Mutating an antibody Fv against a Sinorhizobium helix-turn-helix protein

The starting design is an antibody Fv that sits against a helix of its target, a helix-turn-helix domain-containing protein from Sinorhizobium. All structures and effects on binding described here come from computation, not measurement.

Target: MRRSQADKDVDATVGTNIRRFREISGISQKKLGDAIGVTFQQVQKYESGKDRISASKLVETARALGCDLNSLFAGIEIGDVTLAFPDHSTAALKLAANFDRIASSEQRAAIVLLVAALATPKNKPQLGIGPFRHWQFRDELSRSAA

Starting design: VH: QVQLQESGPGLVKPSETLSLTCTVSGFSVSDYNLHWVRQAPGKGLEWLGVILKSGGTFYNTPFTSRLTISVDTSKNQFSLKLSSVTAADTAVYYCARQDETYFDHWGQGTLVTVSS VL: EIVLTQSPDFQSVTPKEKVTITCRASQSVSSRLHWYQQKPDQSPKLLIKHASTLHSGIPSRFSGSGSGTDFTLTINSLEAEDAATYYCQQFQYLPWTFGQGTKLEIK

Computed backbone of the complex, before any changes:
């Protein structure tokens, strides 16, 4: 089955991200290939976008490189939305995870008010309101998980 | 012999762009991942970012909008530009070479003061 | 971001003593941790790589141990030239981060 140009563009972007994370990790194409069960020539084809990488191999690759799977999709557009790395620090993620484990709704509300009172505007707003409105599934996740 | 040397203005005004160059010898800038690390006076080390052998970059999160690392292979140099500086950007700036996963060689560092 | 917390921040020691410095990661970094030494007015130098491997040319009185979240740098029989600030650095996750440093002084 032939790949469309859009498919080739996605595969090229994923390949570029694999190469970037492999290089910062100090790992050769051969070492990555050994870790995910393919030849270094196959790794080279993945990184150049000449071959598709299966979802299972992509997961193995992220695990081998020690990066989040989402990192391998950085820069890919879905409609009018570009995927990006999470902006939250590890400490913020830990806080969020522990917050959901607090049984008392009153205590959760108090923590929300305290954090809001201590926070100052740190980030420039994204231009416009566009990214949130283009991602219906993300809005639901943001409301429940953020 | 592997050497890295930072150069650039020691004084930069707030809101302007800090610009530094690392000149290397004993290796080609195209063969290694090359990093910038800084250290505010009396403080610890802070990783700023890297330019990879392939030309890709990674920047530390607080610097993503202000930091550019680039390479000039013809001069065997790589550089840092940090825009919109404040007093918080006052630091000693080091360039460093990555071997495998560690910094095997560092420049001597250059102090940049951000002041009116 | 992985936060590395070193202990102690500062220690004054006499020569020939054994010195232990700890580094705790906010989440597991496996064995992907390096130790650097920085003497006054000098750039950092690599001491220990991958938590426990002594870098070429580093004296055998230095050793490292640990994995996951808890790491230790040990200096057996401290020498005067070991007065420096010591940093742990993790490379498991981007951004790469350093501990806040441990300063050793000689009494």
């Amino acid at each position: 089955m032939r790949r469309s140009q859009a498919d080739k563009d996605v595969d090229a972007t994923v390949g570029t991200n694999i190469r970037r994370f492999r290089e910062i990790s100090g790992i050769s194409q051969k070492k990555l290939g050994d870790a995910i069960g393919v030849t270094f020539q196959q790794v080279q084809k993945y990184e150049s976008g000449k071959d598709r990488i299966s979802a299972s191999k992509l997961v193995e690759t992220a695990r081998a490189l020690g990066c989040d799977l989402n990192s391998l999709f950085a820069g890919i557009e879905i409609g009018d939305v570009t995927l990006a790395f999470p902006d939250h620090s590890t400490a913020a993620l830990k806080l969020a995870a522990n917050f959901d484990r607090i049984a008392s709704s009153e205590q959760r509300a108090a923590i929300v008010l305290l954090v809001a009172a201590l926070a100052t505007p740190k980030n420039k707003p994204q231009l416009g309101i566009g990214p949130f409105r283009h991602w219906q599934f993300r809005d639901e996740l943001s409301r429940s998980a953020a | 012999q592997v050497q890295l040397q930072e150069s650039g203005p020691g004084l930069v005004k707030p809101s302007e762009t800090l610009s530094l160059t690392c000149t290397v010898s004993g290796f080609s800038v195209s063969d290694y991942n090359l990093h910038w690390v800084r250290q505010a006076p009396g403080k610890g080390l802070e990783w700023l970012g890297v330019i990879l052998k392939s030309g890709g970059t990674f920047y530390n999160t607080p610097f993503t909008s202000r930091l550019t690392i680039s390479v000039d292979t013809s001069k065997n140099q790589f550089s840092l530009k940090l825009s919109s500086v404040t007093a918080a950007d006052t630091a000693v700036y080091y360039c460093a070479r990555q071997d495998e996963t560690y910094f095997d060689h560092w420049g001597q560092g250059t102090l940049v003061t951000v002041s009116s | 971001e992985i936060v590395l917390t070193q202990s102690p921040d500062f220690q004054s020691v006499t020569p020939k003593e054994k010195v232990t410095i700890t580094c705790r990661a906010s989440q597991s970094v496996s064995s992907r941790l390096h130790w650097y030494q920085q003497k006054p007015d000098q750039s950092p130098k690599l001491l220990i790589k991958h938590a426990s491997t002594l870098h070429s040319g580093i004296p055998s009185r230095f050793s490292g141990s640990g994995s996951g979240t808890d790491f230790t740098l040990t200096i057996n029989s401290l020498e005067a030239e070991d007065a420096a600030t010591y940093y742990c650095q993790q490379f498991q996750y981007l951004p790469w981060t350093f501990g806040q440093g441990t300063k050793l002084e000689i009494k």

Residues are numbered sequentially along each chain, not by an antibody convention. Binder residues are marked VH or VL, and unmarked residues belong to the target.

In CDR-H2, VH L52 lies against R20, E23 and I24, and VH F58 against R20, F21 and I24. VH S54 touches R19 and hydrogen-bonds to E23, while VH T57 makes a backbone hydrogen bond with R20. VH N33 and VH Q98 bond to the backbone of E23 and I24, respectively. From CDR-L3, VL L94 covers F21 and I24, and VL W96 also meets I24. This design is the first template, meaning the best design so far, from which each mutant is made and against which it is judged.

Mutant 1 combines VH L34S, VL S30N and VL Y93R, and it outperforms the template in silico. VL Y93 only grazes G66, whereas the long, positively charged arginine forms a salt bridge with D68, and the pose shifts. The other two positions make no lasting target contact before or after. The salt bridge is a plausible source of the gain, but its effect is not isolated. All three mutations pass into the new template.

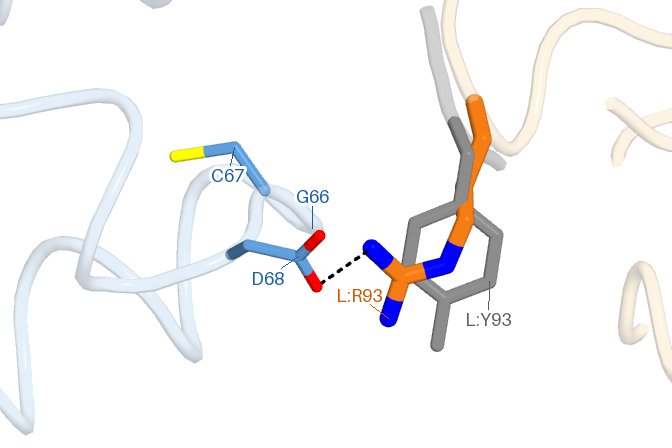
VL Y93R beside target G66, C67 and D68, with the old side chain in gray, the new one in orange and target residues in blue. These views use one predicted model apiece and draw its polar contacts as dashes; only those that persist from model to model count as bonds in the text.

Mutant 2 carries VH N33E, VH L52K, VH K53S and VL R32H, a set predicted to destabilize the complex severely. No reliable pose emerges, so only the old contacts offer clues. VH N33 can donate a hydrogen bond to the E23 backbone, which glutamate cannot, and lysine at VH 52 would bring a charge against nonpolar I24. Either could be costly, and the template is unchanged.

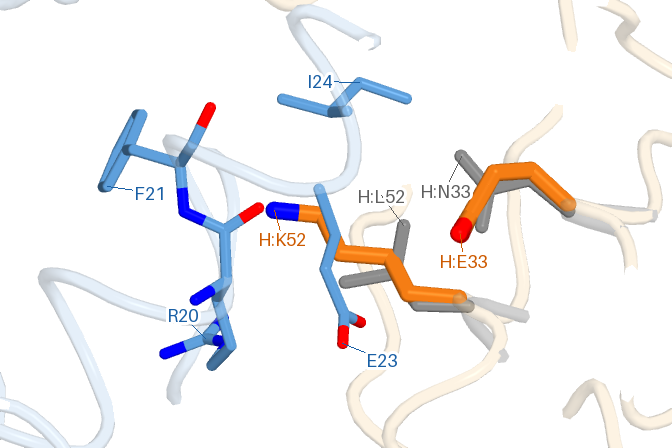
VH L52K and VH N33E laid onto the template's pose, with target R20, F21, E23 and I24.

In mutant 3, VH L52Y, VH K53Y and VH F58Y are together predicted to be highly damaging. The Fv cannot be placed with confidence. In the template, VH K53 only brushes E23, but VH L52 and VH F58 both press against R20 and I24. Larger side chains bearing hydroxyls may not fit that shared surface.

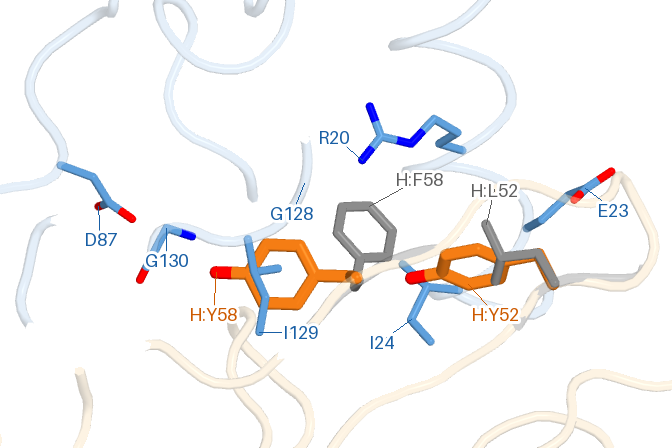
VH F58Y and VH L52Y on the template's pose, with target R20, E23, I24, D87, G128, I129 and G130.

Mutant 4, with VH F58D, VH Y59L and VH Q98I, underperforms by a wide margin in silico. Its pose is uncertain. Aspartate replaces the ring covering F21 and I24 with a short, charged group, and isoleucine lacks the amide with which VH Q98 can bond to the I24 backbone. These seem likelier causes than the change at VH Y59, which has no persistent contact to lose.

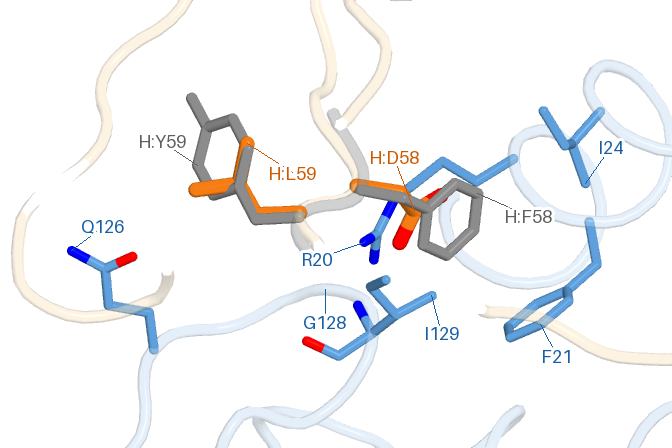
VH F58D and VH Y59L on the template's pose, with target R20, F21, I24, Q126, G128 and I129.

Mutant 5 introduces VH T57W, VH Y59W and VL W96I, and is predicted to destabilize the complex greatly. VH 57 keeps its backbone bond with R20, and in a shifted pose VH W59 lies against Q126, L127 and G128, while other binder residues pick up F132 and F137. However, VL I96 loses the tryptophan's contact with I24, VH Q98 and VL L94 also let go of I24, and the salt bridge to D68 breaks. New contacts near the target's C-terminus apparently do not make up for those losses.

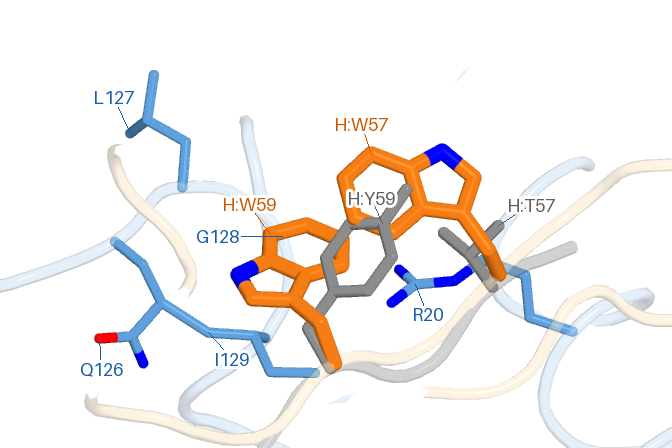
VH Y59W and VH T57W with target R20, Q126, L127, G128 and I129, the template laid onto the mutant's pose.

Mutant 6 has VH S54I, VH T101I and VL R93S, and it underperforms in silico. VH I54 touches R19, R20 and E23 but gives up the serine's hydrogen bonds, and VL S93 loses the salt bridge. As the pose shifts, VH L52 leaves E23 and VH T57 loses its bond with R20. VH I101 does rest more fully on S25, and VH K53 pairs with E23, but these gains seem too small to compensate.

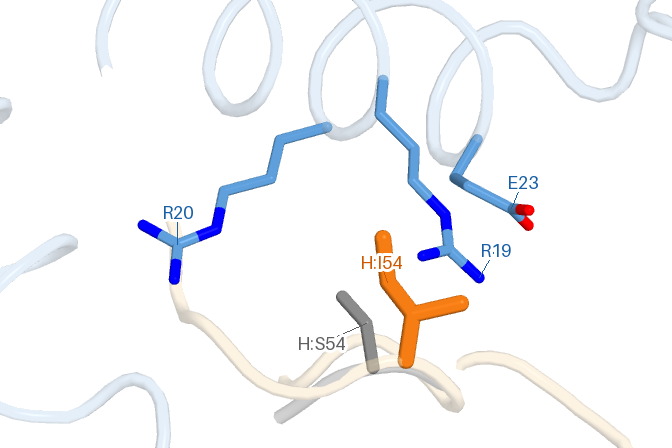
VH S54I with target R19, R20 and E23, the template laid onto the mutant's pose.

For mutant 7, the combination of VH S54W, VH F58Y, VH E100D and VL W96M is predicted to be very damaging. Without a dependable pose, the reasons are tentative. Tryptophan puts a bulky ring where a small serine bonds to E23, and the aromatic residues against I24 are altered too. VH E100 only skims S25 and G26, so shortening it may matter less.

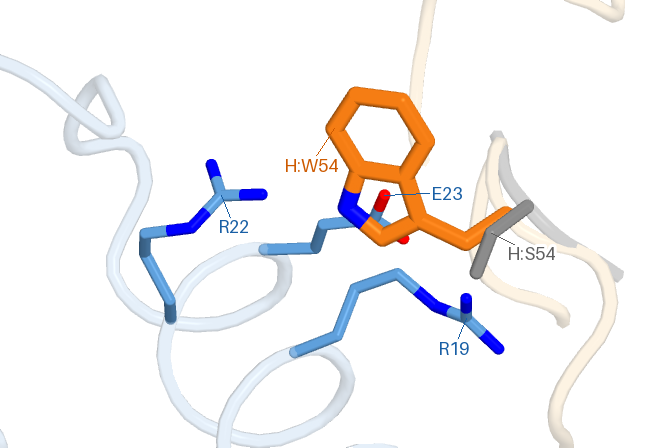
VH S54W on the template's pose, with target R19, R22 and E23.

Mutant 8 joins VH F58L to the reversions VH S34L, VL N30S and VL R93Y, and it underperforms heavily in silico. VH L58 still reaches I24 but no longer R20 or F21, and VL Y93 rests on G66 with no bridge to D68. In the shifted pose VH H35 meets I24, but VH S54 leaves R19, and the backbone bonds of VH S54 and VH T57 disappear. The phenyl ring may help seat all of CDR-H2, although the reversions probably share in the loss.

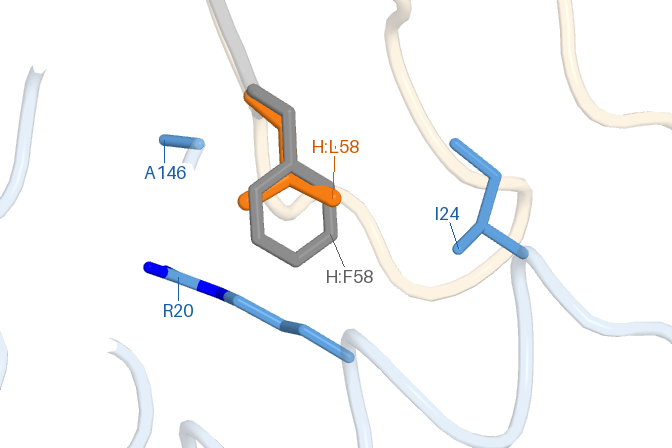
VH F58L with target R20, I24 and A146, the template laid onto the mutant's pose.

Mutant 9 brings together VH L52T, VH S54D, VH F58I and VL R93N, which are predicted to destabilize the complex sharply. The Fv adopts a different pose, in which VH D54 forms salt bridges with R19 and R20 in place of the serine's bonds to E23. VH T52 keeps only a glancing contact with R20, VH I58 holds F21 and I24 but not R20, and VL N93 lies on G66 without bridging to D68. Attractive new charge pairs do not appear to replace the original fit.

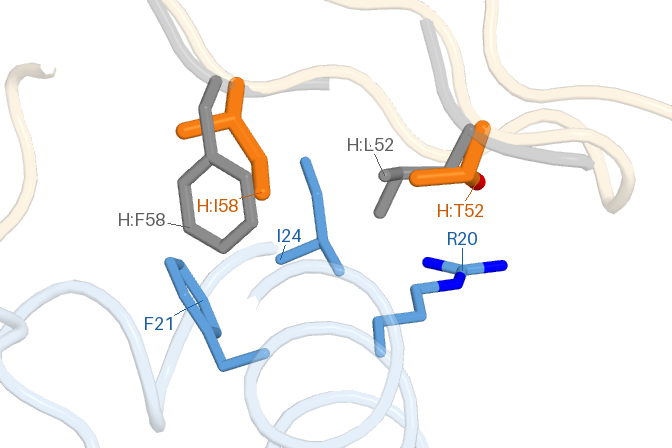
VH F58I and VH L52T with target R20, F21 and I24, the template laid onto the mutant's pose.

With VH L52I, VH S54Y, VH Y59T and VL P95I, mutant 10 underperforms drastically in silico. No clear pose is found. Isoleucine branches closer to the backbone than leucine and may fit the helix less well, while tyrosine may be too large to reproduce the serine's bonds to E23. VH Y59 and VL P95 have no stable target contact, though the proline could shape the loop that presents VL L94 and VL W96.

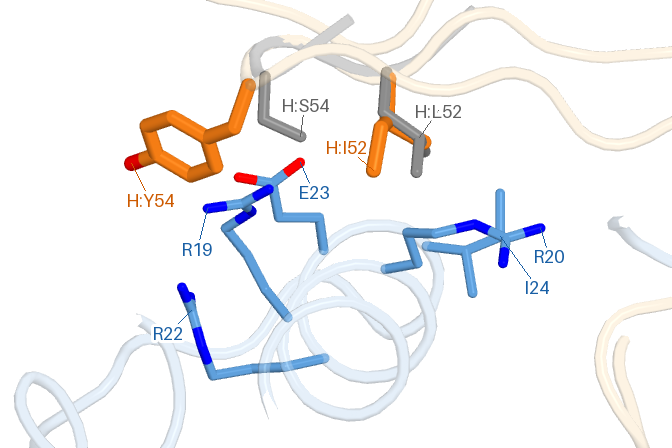
VH L52I and VH S54Y on the template's pose, with target R19, R20, R22, E23 and I24.

Mutant 11 consists of VH S34L, VL N30S, VL S31N and VL R93Y, and is predicted to be damaging. The pose shifts, and VL 93 trades its salt bridge for a faint touch on G66, while the other mutated positions stay clear of the target. The same reversions cost more in mutant 8, which has VH F58L instead of VL S31N, supporting the inference that the phenylalanine matters.

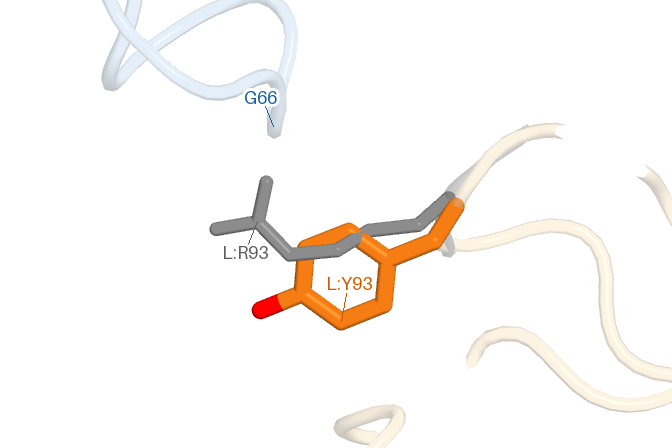
VL R93Y with target G66, the template laid onto the mutant's pose.

Mutant 12 carries VH T57Q, VL R32K, VL R93H and VL L94I, a set predicted to stabilize the complex. VH Q57 preserves the backbone bond with R20, and VL K32 lightly touches L65 and G66 where arginine brushed A64 and G66. VL I94 keeps I24 but leaves F21, and VL H93 gives up the salt bridge. The pose shifts, easing VH V50 away from I24 and letting VL Q92 hydrogen-bond to the G66 backbone. That bond may help, but the contacts do not fully explain the gain. This mutant becomes the template, with all four mutations.

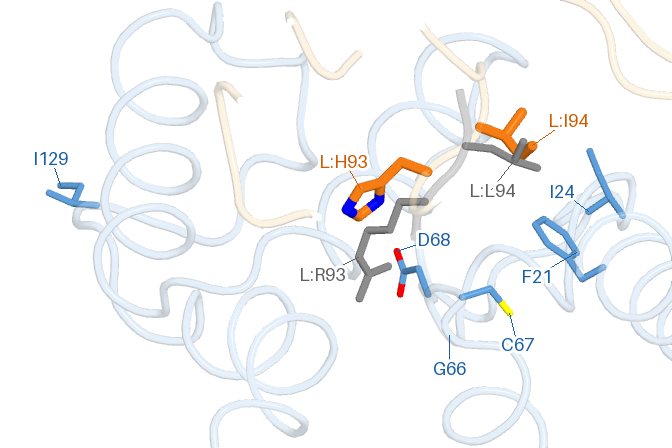
VL L94I and VL R93H with target F21, I24, G66, C67, D68 and I129.

In mutant 13, VH Q57T, VH F58Y, VL K32R and VL F91H are predicted to be severely damaging. No trustworthy pose results. The threonine and arginine are both present in earlier templates, which directs suspicion to the other mutations. Tyrosine at VH 58 adds a polar hydroxyl near F21 and I24, and it also occurs in mutants 3 and 7, though never alone. VL F91 makes no consistent target contact but might support the binding loops.

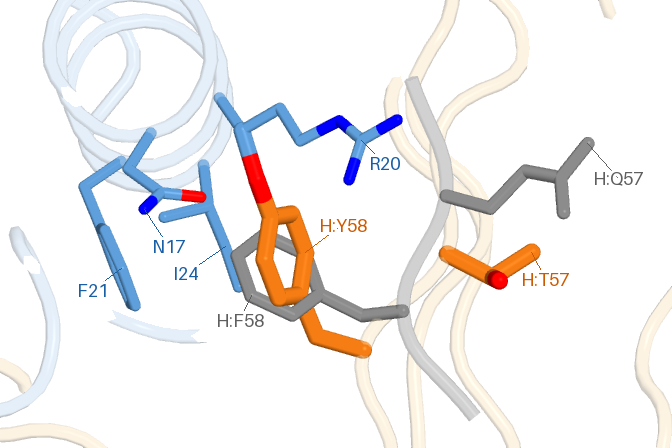
VH F58Y and VH Q57T with target N17, R20, F21 and I24.

Mutant 14 combines VH L52I, VH S54Y, VH T101N and VL W96V, and it greatly underperforms the template in silico. Its pose is unresolved, like that of mutant 10, which shares the first two mutations and so may disturb the fit around E23 in the same way. Valine also offers I24 far less surface than tryptophan does, whereas VH T101 has only a marginal contact with S25 to lose.

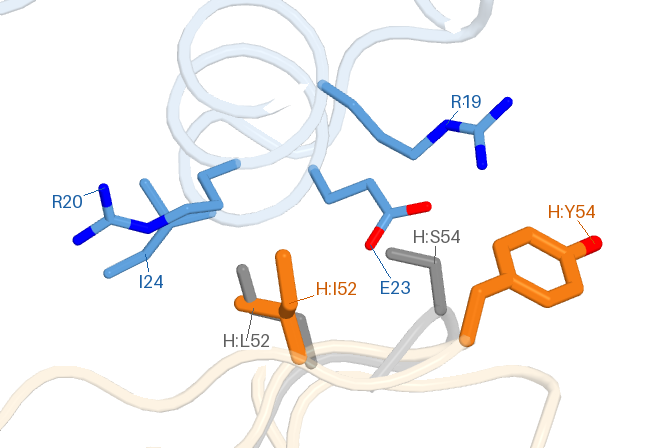
VH L52I and VH S54Y on the template's pose, with target R19, R20, E23 and I24.

Mutant 15, with VH N33G, VH V50F, VH L52V and VH S54G, is predicted to destabilize the complex strongly. The Fv again has no convincing placement. The glycines remove side chains that hydrogen-bond to E23 and may loosen the loops. Valine shortens the reach of VH 52, and phenylalanine at VH 50 could crowd I24.

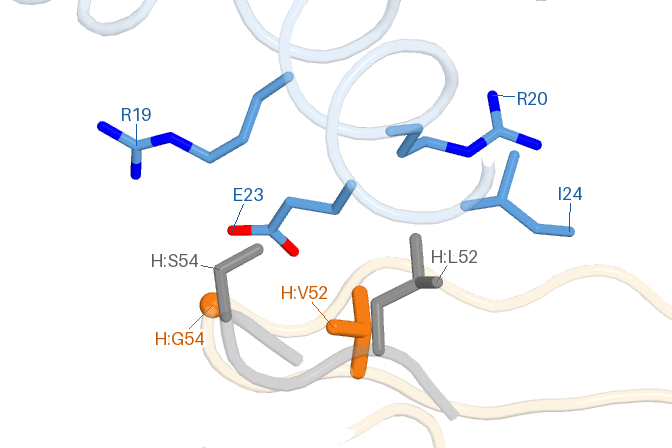
VH L52V and VH S54G on the template's pose, with target R19, R20, E23 and I24.

Mutant 16 makes the reversions VH S34L, VH Q57T, VL K32R and VL I94L, and it underperforms in silico. VH 34 remains out of contact, VH T57 keeps the bond with R20, VL R32 brushes A64 and G66, and VL L94 even regains F21 alongside I24. These contacts do not account for the decline. Leucine at VH 34 also returns in mutants 8 and 11, so an indirect effect of that position is possible but unproven.

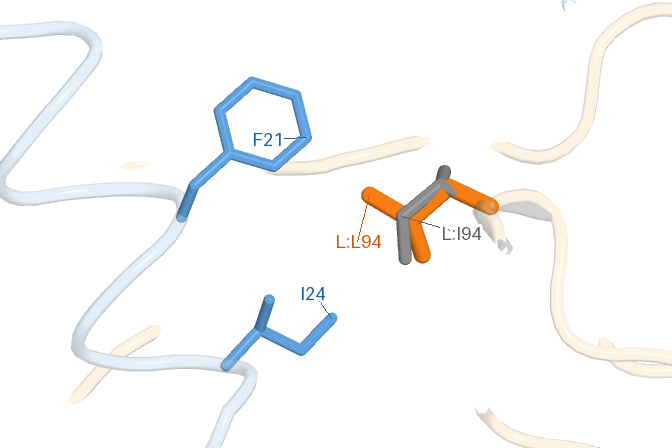
VL I94L with target F21 and I24, the template laid onto the mutant's pose.

The best design overall is mutant 12, which outperforms the starting design in silico and has a confidently predicted interface. It differs from the start by VH L34S, VH T57Q, VL S30N, VL R32K, VL Y93H and VL L94I.

Final design: VH: QVQLQESGPGLVKPSETLSLTCTVSGFSVSDYNSHWVRQAPGKGLEWLGVILKSGGQFYNTPFTSRLTISVDTSKNQFSLKLSSVTAADTAVYYCARQDETYFDHWGQGTLVTVSS VL: EIVLTQSPDFQSVTPKEKVTITCRASQSVNSKLHWYQQKPDQSPKLLIKHASTLHSGIPSRFSGSGSGTDFTLTINSLEAEDAATYYCQQFQHIPWTFGQGTKLEIK

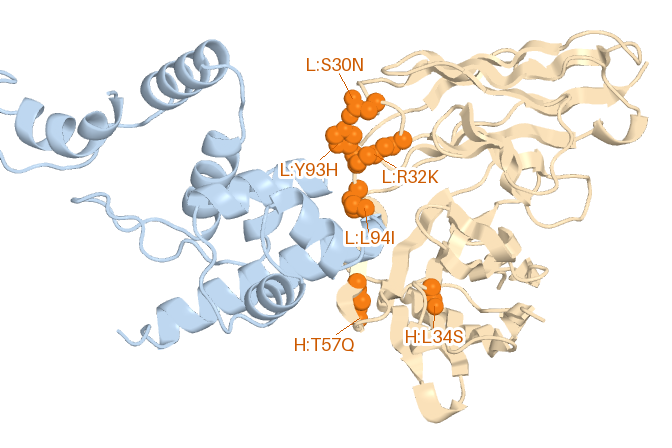
The whole final complex, with the target in pale blue, the binder in pale orange and side chains that differ from the start as orange spheres.

Against this target, the predictions favor a binder that covers F21 and I24 with nonpolar side chains and hydrogen-bonds to the helix around them. Leucine at VH 52, phenylalanine at VH 58, tryptophan at VL 96 and an aliphatic residue at VL 94 supply the packing. A small serine at VH 54 and amides at VH 33 and VH 98 supply bonds to E23 and the I24 backbone. VH 57 bonds through the backbone and does so with several different side chains. There is also latitude beside the G66 loop, where one favored design bridges VL R93 to D68 and the best bonds VL Q92 to G66.

The predictions disfavor mutants that put charge, extra bulk or less surface at VH 52 or VH 58, replace VH S54, or shrink VL W96, even when new contacts form elsewhere. Changes as mild as VH L52I and VH F58Y appear only in mutants that fare far worse. Because every mutant carries several mutations, these preferences are inferences, but together they favor preserving the fit around E23 and I24 and varying its edges.